# Design review of a minibinder against a fimbrial protein

The site on this fimbrial protein from Enterobacteriaceae is a hydrophobic groove edged by strands with backbone groups available for hydrogen bonding. A binder faces both kinds of chemistry at once, along with charged residues on the rim. The starting design, an 87-residue minibinder, lays a strand along the groove, with its N-terminal loop at one end and its third helix at the other. All structures and binding changes described here are computed, not measured.

Target sequence: MKRNKRLFFASALMIAFPLASQAEDLNVDFTANVLATTCSMSIASLDGSTVTGNAASGYTLSFGDVGMDKIALKSAESEKNFKFVANECSASLTNISTKLASSQSASGNYIKNESTATDAATNVGMGFKRKSTSGDTWLTPGSGQIDWTQAERDASTVEMTVALRELTDGAGTMGAFSAKATFDFTYQ

Starting binder sequence: RKPKSPADNGPDLEVEVNLKDPSTEEEKEEFYQTPEMQKVAKENGLSPNDQELIFYMYQEVKAADPGMSKLDQIKEAHKIVMEKKKQ

Structure prediction before any mutation:
């Protein structure tokens, strides 16, 4: 009887795999996943500085009370450290640049006091640099730029210093000081 | 490689300070009139600003080295101020 031999061999291998592995996965993934390189940037305290706030509302670095003697002498109390922290960077990141934005309050290498208080300090500004930069070498508002090194990118941070300085030596007055800096970041 | 992204408006940093003067103008004037300070100022042709810096630095030197003579404390303060101005 030859009729039933064909039925016994047909049952073993009809694993209907998988038209599911078709090219549609490849097309979608390769086309859809080209994203701009970016990070989420934050500001944090460093070396005991007081930094509060967040990226949405802005950050505040508070010096508290500082003597004019410390400003005039360029003492350690006239300077505070902070850091930029790069979060959630694109996997393909190869470069970060940080620019100190232009300011209406810029005067040479400083940002002047922006306080409108009746007792506002006069002839005092703030300068920004890498913590590692020695002396009074400041980023110029509008053109001053930091290109992150490989070590800084690997650590996801750049360590910074802000310093209070007299705009004219001996001309600083006591009072309230408040000023804002904006930093622009470019990613590659 | 990937194109350079547009510049990102990063976080703002507001810097806040209460600036204080640790001394009165009377205290500074009394110091400027001392024979020791007048000697150092004349010998070195010191500006009014340099004399104020020396007044501030003298307070620190005196606190650190109270056994020095006043003239030697002022000379040390002068040296430190001039070294700081080179930086």
């Amino acid at each position: 009887m030859k009729r039933n031999k064909r039925l016994f061999f047909a049952s073993a291998l009809m694993i209907a795999f998988p038209l599911a592995s078709q090219a549609e996965d490849l097309n979608v993934d390769f086309t859809a996943n080209v994203l701009a390189t970016t990070c989420s940037m934050s500001i944090a305290s460093l070396d005991g500085s007081t930094v509060t706030g967040n990226a949405a509302s802005g950050y505040t670095l508070s010096f508290g009370d500082v003597g004019m003697d410390k400003i005039a002498l360029k003492s350690a109390e006239s300077e505070k450290n902070f850091k930029f922290v790069a979060n959630e960077c694109s996997a393909s990141l190869t470069n970060i640049s940080t620019k100190l934005a232009s300011s209406q309050s810029a005067s040479g290498n400083y940002i002047k006091n922006e306080s409108t208080a009746t007792d506002a300090a006069t002839n005092v500004g703030m300068g920004f640099k890498r913590k590692s930069t020695s002396g009074d070498t400041w980023l110029t508002p509008g053109s001053g730029q930091i290109d992150w090194t490989q070590a800084e990118r690997d650590a996801s941070t750049v360590e910074m210093t802000v310093a209070l300085r007299e705009l004219t030596d001996g001309a600083g007055t006591m009072g309230a000081f408040s000023a804002k800096a904006t930093f622009d970041f470019t990613y590659q | 490689r990937k194109p350079k992204s547009p510049a990102d408006n990063g976080p703002d940093l507001e810097v806040e300070v209460n600036l204080k003067d640790p001394s009165t103008e009377e205290e500074k004037e009394e110091f400027y009139q001392t024979p020791e300070m007048q000697k150092v100022a004349k010998e070195n042709g010191l500006s009014p600003n340099d004399q104020e810096l020396i007044f501030y630095m003298y307070q620190e030197v005196k606190a650190a080295d109270p056994g020095m003579s006043k003239l030697d404390q002022i000379k040390e303060a002068h040296k430190i101020v001039m070294e700081k101005k080179k930086q």

Each candidate applies binder mutations to the running best, which is initially the starting design.

1. Let's talk about p.Pro6Glu, p.Asp12Trp and p.Met57Leu. Together they are predicted to hurt binding badly. On the binder strand, Asp12 forms a salt bridge with target Lys180 and a hydrogen bond with target Thr182, and tryptophan replaces both with packing. The binder's loop, now carrying Glu6, loses contacts, while its helical Leu57 still meets target Leu73. The lost polar pairing is a plausible cause, though not an isolated one.

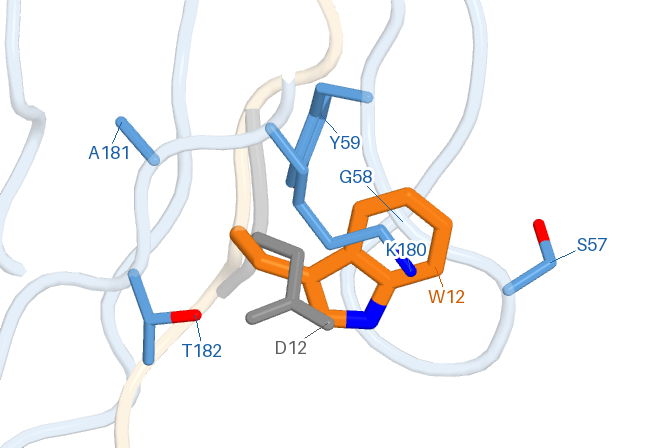
The p.Asp12Trp site, with the old side chain in gray, the new one in orange, and target residues including Lys180 and Thr182 in blue. Dashes in these pictures mark polar contacts in a single prediction; some don't hold up in repeat predictions, and the text doesn't count them.

2. With p.Ser5Asn, p.Glu16Trp and p.Leu19Asn, the binder's modelled hold loosens sharply. Binder Leu19, near the strand's end, sits among target Met68, Ile71, Val124 and Phe177. Asparagine finds hydrogen bonds to the target backbone but abandons much of this pocket, probably a poor trade. Binder Asn5 loses a backbone pairing with target Tyr187 and binder Trp16 adds contact with target Ser178, so either may contribute.

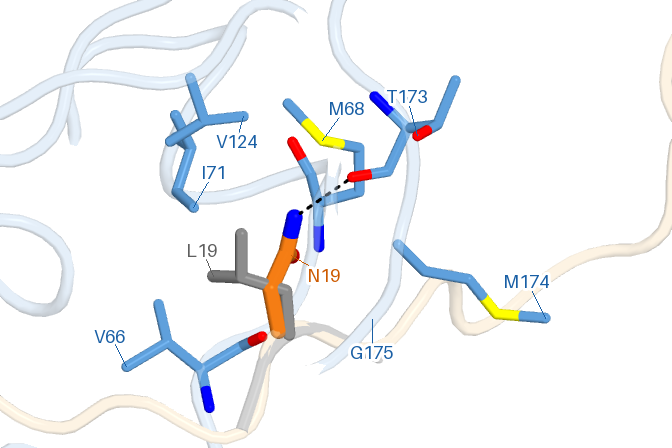
The p.Leu19Asn site with target Met68, Ile71, Val124 and Met174.

3. Introducing p.Val17Gly increases the binder's predicted affinity, and this candidate becomes the running best. Glycine keeps the strand's backbone hydrogen bond to target Phe177 but gives up valine's packing against target Phe63, Val66, Leu164 and Phe177. Binder Val15 now reaches that same Phe177. The groove may be too shallow here for a branched side chain, so that removing it lets the strand settle.

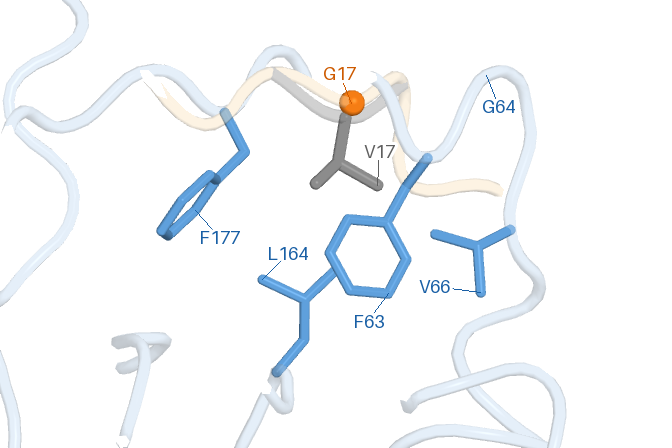
The p.Val17Gly site with target Phe63, Val66, Leu164 and Phe177.

4. When p.Val15Met, p.Tyr56Ser and p.Glu60Gly enter the running best, computed binding is greatly weakened. Beforehand, binder Val15 points into the groove, while on the binder helix Tyr56 covers target Asp69, Ala72 and Leu73, and Glu60 pairs with target Lys70. The candidate cannot be placed reliably on the target, so its contacts are unknown. Crowding in the groove and lost helix support are both possible.

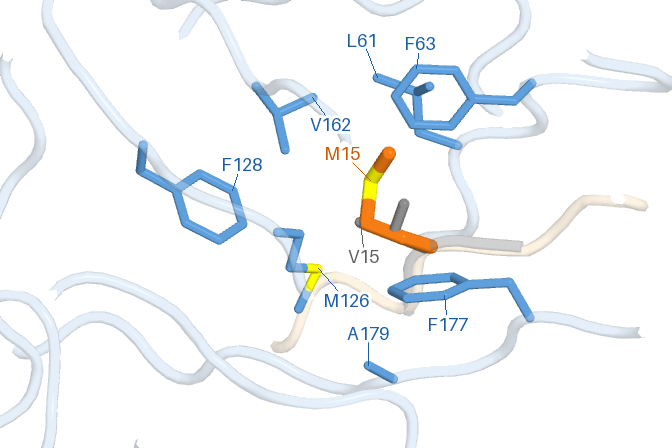
The p.Val15Met site with target Phe63, Met126 and Phe177.

5. Consider p.Ala7Asp, which makes little difference to predicted binding. In the binder's N-terminal loop, alanine grazes target Phe185 and Thr186, whereas aspartate grazes target Asp184. The loop sheds backbone hydrogen bonds to target Phe185 and Tyr187 as binder Pro11 gains packing against the former. These shifts may offset each other, or simply matter little. The mutation is not retained from this candidate.

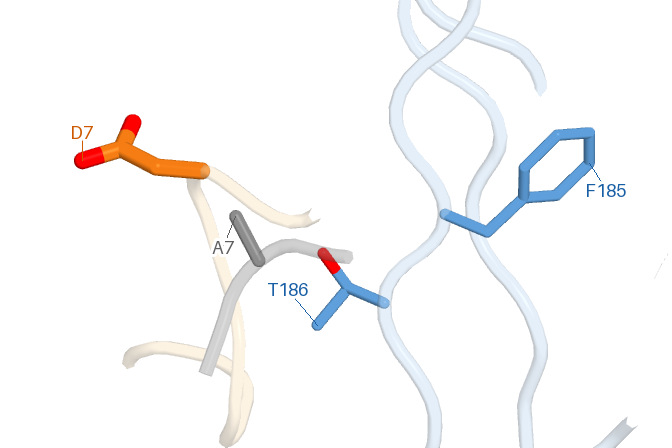
The p.Ala7Asp site beside target Phe185 and Thr186.

6. With p.Ser5Pro, p.Val15Ile and p.Glu16Asn, the predicted hold is essentially unchanged. On the binder strand, Ile15 extends valine's contacts to target Leu61, Phe128 and Val162, and Asn16 exchanges packing on target Thr60 for a hydrogen bond to target Ser62. In the loop, proline loses serine's bonds to target Tyr187. Gains and losses may balance, and the running best stands.

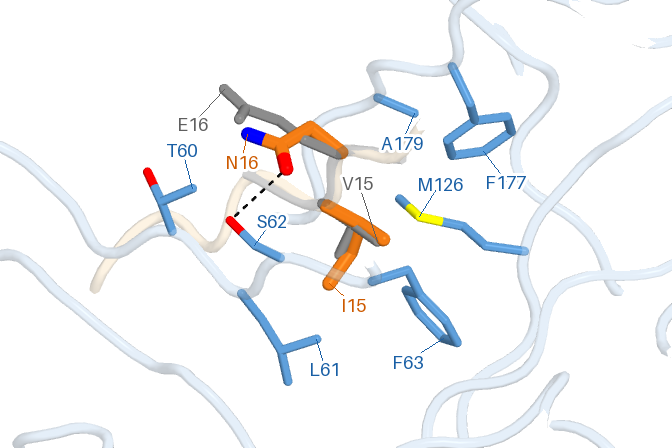
The p.Val15Ile and p.Glu16Asn sites with target Leu61, Ser62, Phe63 and Met126.

7. Introducing p.Lys2Leu, p.Ser5His and p.Gly17Ile decreases expected affinity. The loop mutations remove hydrogen bonds to target Ser92 and Tyr187. Binder Ile17 restores the contacts that valine made there, but binder Val15 and Leu19 both lose target Phe177. This fits the idea that bulk at position 17 disturbs the neighbouring side chains, although the loop changes may share the cost.

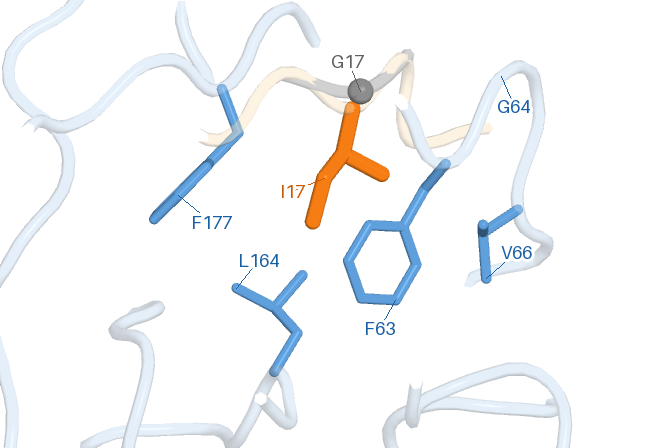
The p.Gly17Ile site with target Phe63, Val66, Leu164 and Phe177.

8. When p.Arg1Gly, p.Ala7Asp and p.Glu52Lys are introduced, predicted binding improves, and all three pass into the running best. On the binder's third helix, Glu52 only skims target Gly170, whereas lysine hydrogen-bonds to the backbone of target Gly170 and Gly172. Lysine can donate to carbonyl oxygens, which a carboxylate cannot. That is a plausible source of the gain, since p.Ala7Asp alone is neutral and binder position 1 makes no lasting contact, but no candidate isolates it.

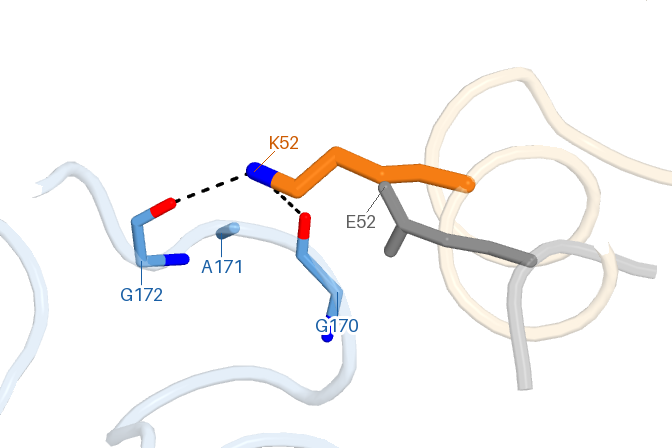
The p.Glu52Lys site with target Gly170, Ala171 and Gly172.

9. Let's turn to p.Glu16Gln, p.Lys20Glu and p.Pro22Leu, which together hurt modelled binding. Binder Gln16 preserves the strand pairing but loses target Ser62. Binder Glu20 puts a negative charge beside target Asp65, and binder Leu22, just past the strand, loses proline's contact with target Asp69. Charge repulsion and lost packing are both reasonable suspects, as is the broken bond from binder Lys52 to target Gly172.

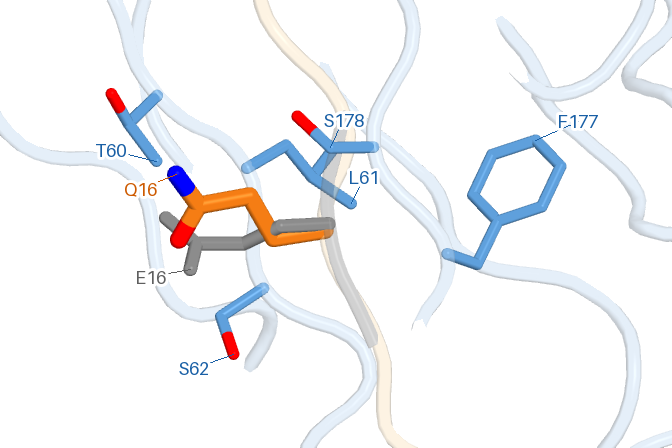
The p.Glu16Gln site with target Thr60, Leu61 and Ser62.

10. With p.Pro6Ile, the computed hold stays about the same. Proline at this loop position has no stable partner, and isoleucine only brushes target Phe185 and Thr186. Binder Ser5 regains hydrogen bonds to target Thr37 and Tyr187 without evident benefit, suggesting that this part of the loop contributes little. The running best keeps proline.

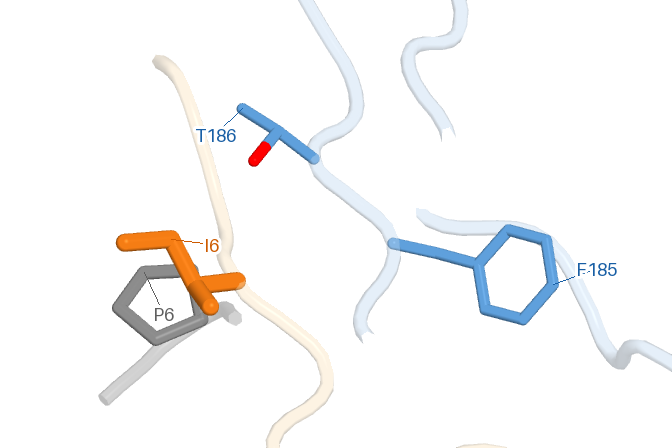
The p.Pro6Ile site beside target Phe185 and Thr186.

11. Introducing p.Val15Tyr lowers predicted affinity. Tyrosine keeps the strand's backbone bond to target Ala179 and reaches target Leu61, Lys80, Val162 and Leu164, but loses target Phe177. Further away, binder Asn49 leaves target Gly170 and Ala171. A large ring with a polar tip probably fits this hydrophobic pocket poorly, despite touching more of the target.

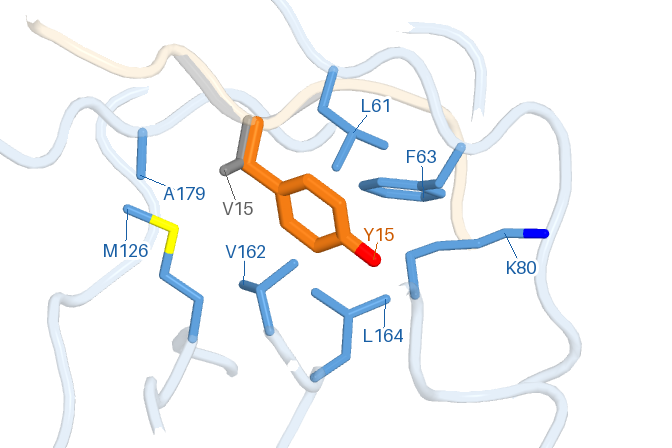
The p.Val15Tyr site with target Phe63, Lys80, Met126 and Val162.

12. When p.Asp12Tyr, p.Asn49Ala and p.Met57Tyr enter the running best, modelled binding is severely weakened. Binder Tyr12 bonds to the backbone of target Ser57 but forfeits the salt bridge to target Lys180 and the hydrogen bond to target Thr182. On the binder helix, Ala49 shifts from target Gly170 and Ala171 to Asp169, while Tyr57 stays on target Leu73. The parallel with candidate 1 points to the lost aspartate, though both candidates also alter binder Met57.

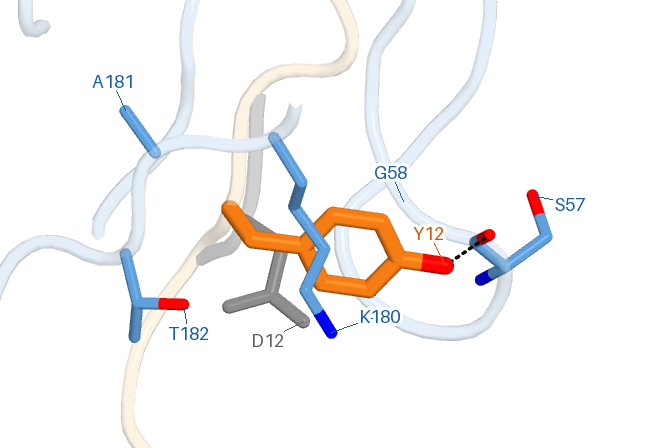
The p.Asp12Tyr site with target Ser57, Lys180 and Thr182.

13. Take p.Asn49Asp, which does not appreciably change predicted binding and is not kept. Both residues rest against target Gly170 and Ala171 from the binder's third helix. Their shapes are similar, and the added charge appears to be tolerated beside these uncharged loop residues.

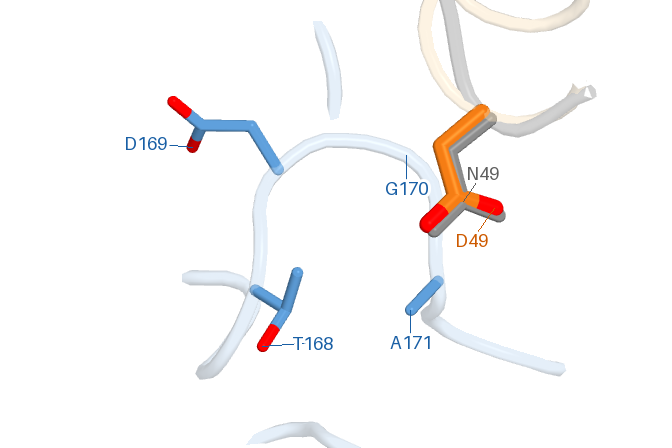
The p.Asn49Asp site with target Asp169, Gly170 and Ala171.

14. With p.Ser5Lys, p.Thr34Ser and p.Met57Gln, the expected hold is much the same, and the running best stands. Binder loop positions 5 and 34 have no persistent target contact before or after. On the binder helix, Gln57 lies against target Leu73 as methionine does, suggesting that a polar side chain of similar length can serve here.

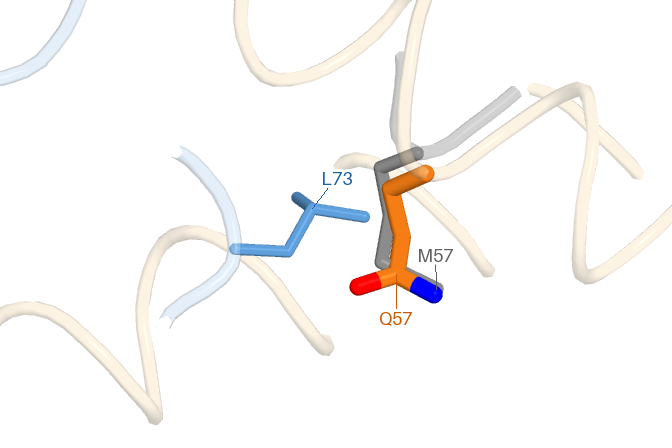
The p.Met57Gln site beside target Leu73.

15. Introducing p.Pro11Leu, p.Glu16Val and p.Gln59His leaves computed affinity about level, so none is carried forward. Just before the strand, binder Leu11 keeps proline's contacts and adds target Ser42 and Ala55, plus a backbone hydrogen bond with target Phe183. Binder Val16 maintains the strand pairing and adds target Ser178, while binder helix position 59 remains unengaged. The contacts do not explain why these additions bring no gain.

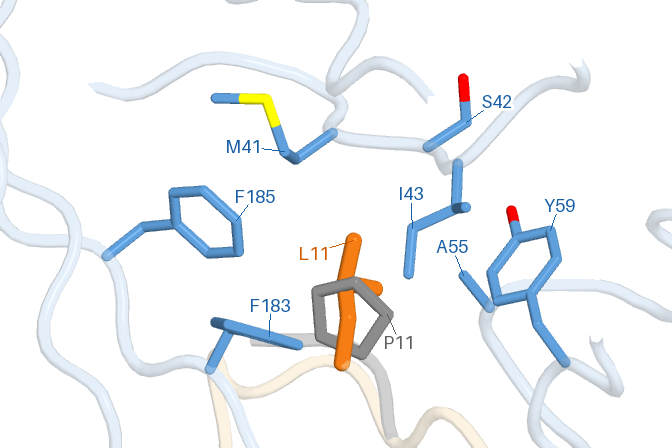
The p.Pro11Leu site with target Met41, Ile43, Tyr59 and Phe183.

16. When p.Asp12Ala, p.Leu19Val and p.Tyr56Phe are introduced, predicted binding is weakened. Binder Ala12 loses the salt bridge to target Lys180 and hydrogen bonds to target Thr182 and Tyr59. Binder Val19 gains target Met68 but no longer reaches target Val124 or Phe177. On the helix, binder Phe56 preserves tyrosine's contacts, so the shortened strand side chains are the likelier causes.

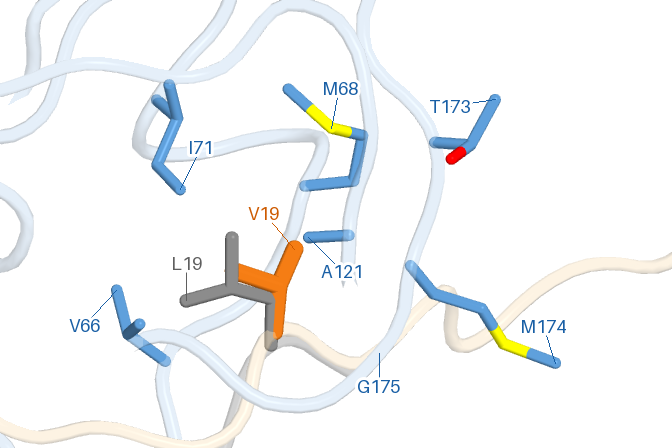
The p.Leu19Val site with target Met68, Ile71, Ala121 and Met174.

17. Let's look at p.Glu14Gln, which has no clear effect on modelled binding and is not adopted. Glutamine retains the strand's backbone bonds to target Tyr59 and Leu61 and the hydrogen bond to target Ser178. It adds contacts with target Thr60, Ala179 and Lys180. A negative charge seems unnecessary at this position.

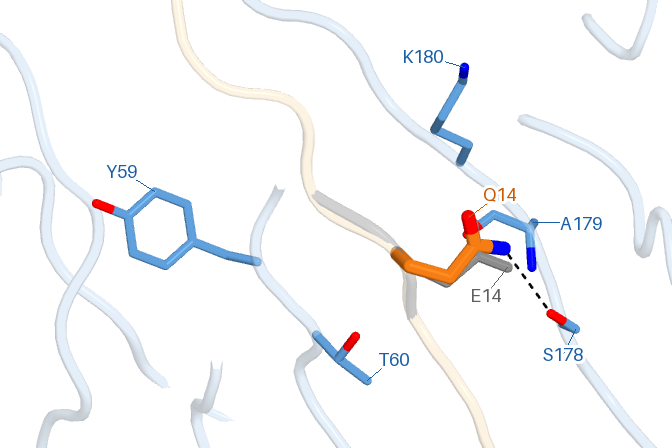
The p.Glu14Gln site with target Thr60, Ser178 and Lys180.

18. With p.Val15Ile, p.Thr34Ser and p.Lys75Glu, the predicted hold is effectively unchanged, and the running best stands. Binder Ile15 again reaches target Leu61, Phe128 and Val162, while binder Leu13 again loses target Phe128. The extra carbon may therefore redistribute packing without improving it. Binder positions 34, in a loop, and 75, on the fourth helix, form no lasting target contacts.

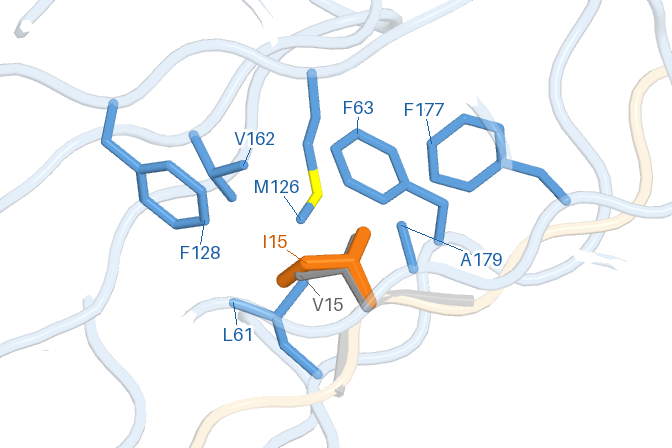
The p.Val15Ile site with target Leu61, Phe63, Phe128 and Val162.

The best design overall is candidate 8, which carries p.Arg1Gly, p.Ala7Asp, p.Val17Gly and p.Glu52Lys. It is predicted to bind far better than the starting design, and its interface is modelled with confidence.

Final binder sequence: GKPKSPDDNGPDLEVEGNLKDPSTEEEKEEFYQTPEMQKVAKENGLSPNDQKLIFYMYQEVKAADPGMSKLDQIKEAHKIVMEKKKQ

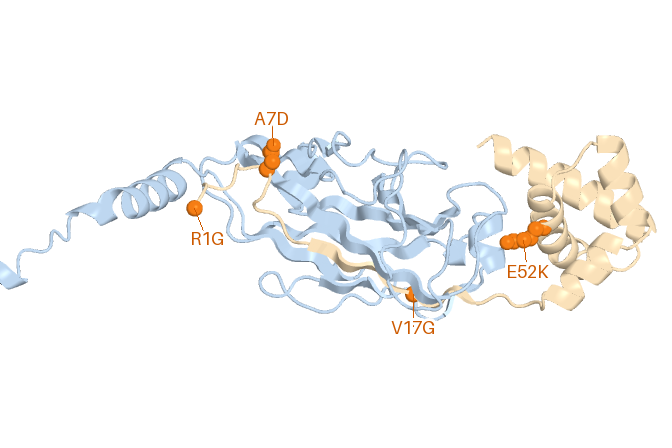
The whole final complex, with the target in pale blue, the binder in pale orange, and side chains that differ from the start as orange spheres.

The predictions favor a binder strand that pairs with both edges of the groove from position 12 to 20, with inward side chains sized to their pockets. That means leucine at 13 and 19, valine or isoleucine at 15, and glycine at 17. Leucine at 13 is supported by its contacts alone, whereas glycine at 17 is tested in isolation. At the rim, the favored design pairs binder Asp12 with target Lys180 and Thr182. Its helix offers Lys52 to the backbone of target Gly170 and Gly172, an aromatic ring at 56 to target Ala72 and Leu73, and Glu60 to target Lys70, though these rim and helix preferences rest on combined mutations.

Binder positions 14 and 49 accept conservative swaps, and extra contacts from the N-terminal loop bring little predicted benefit. The predictions argue against branched side chains at binder position 17 and tyrosine at 15. Less directly, they also disfavor a polar or shorter residue at 19, an acid at 20 beside target Asp65, and the loss of the carboxylate at 12.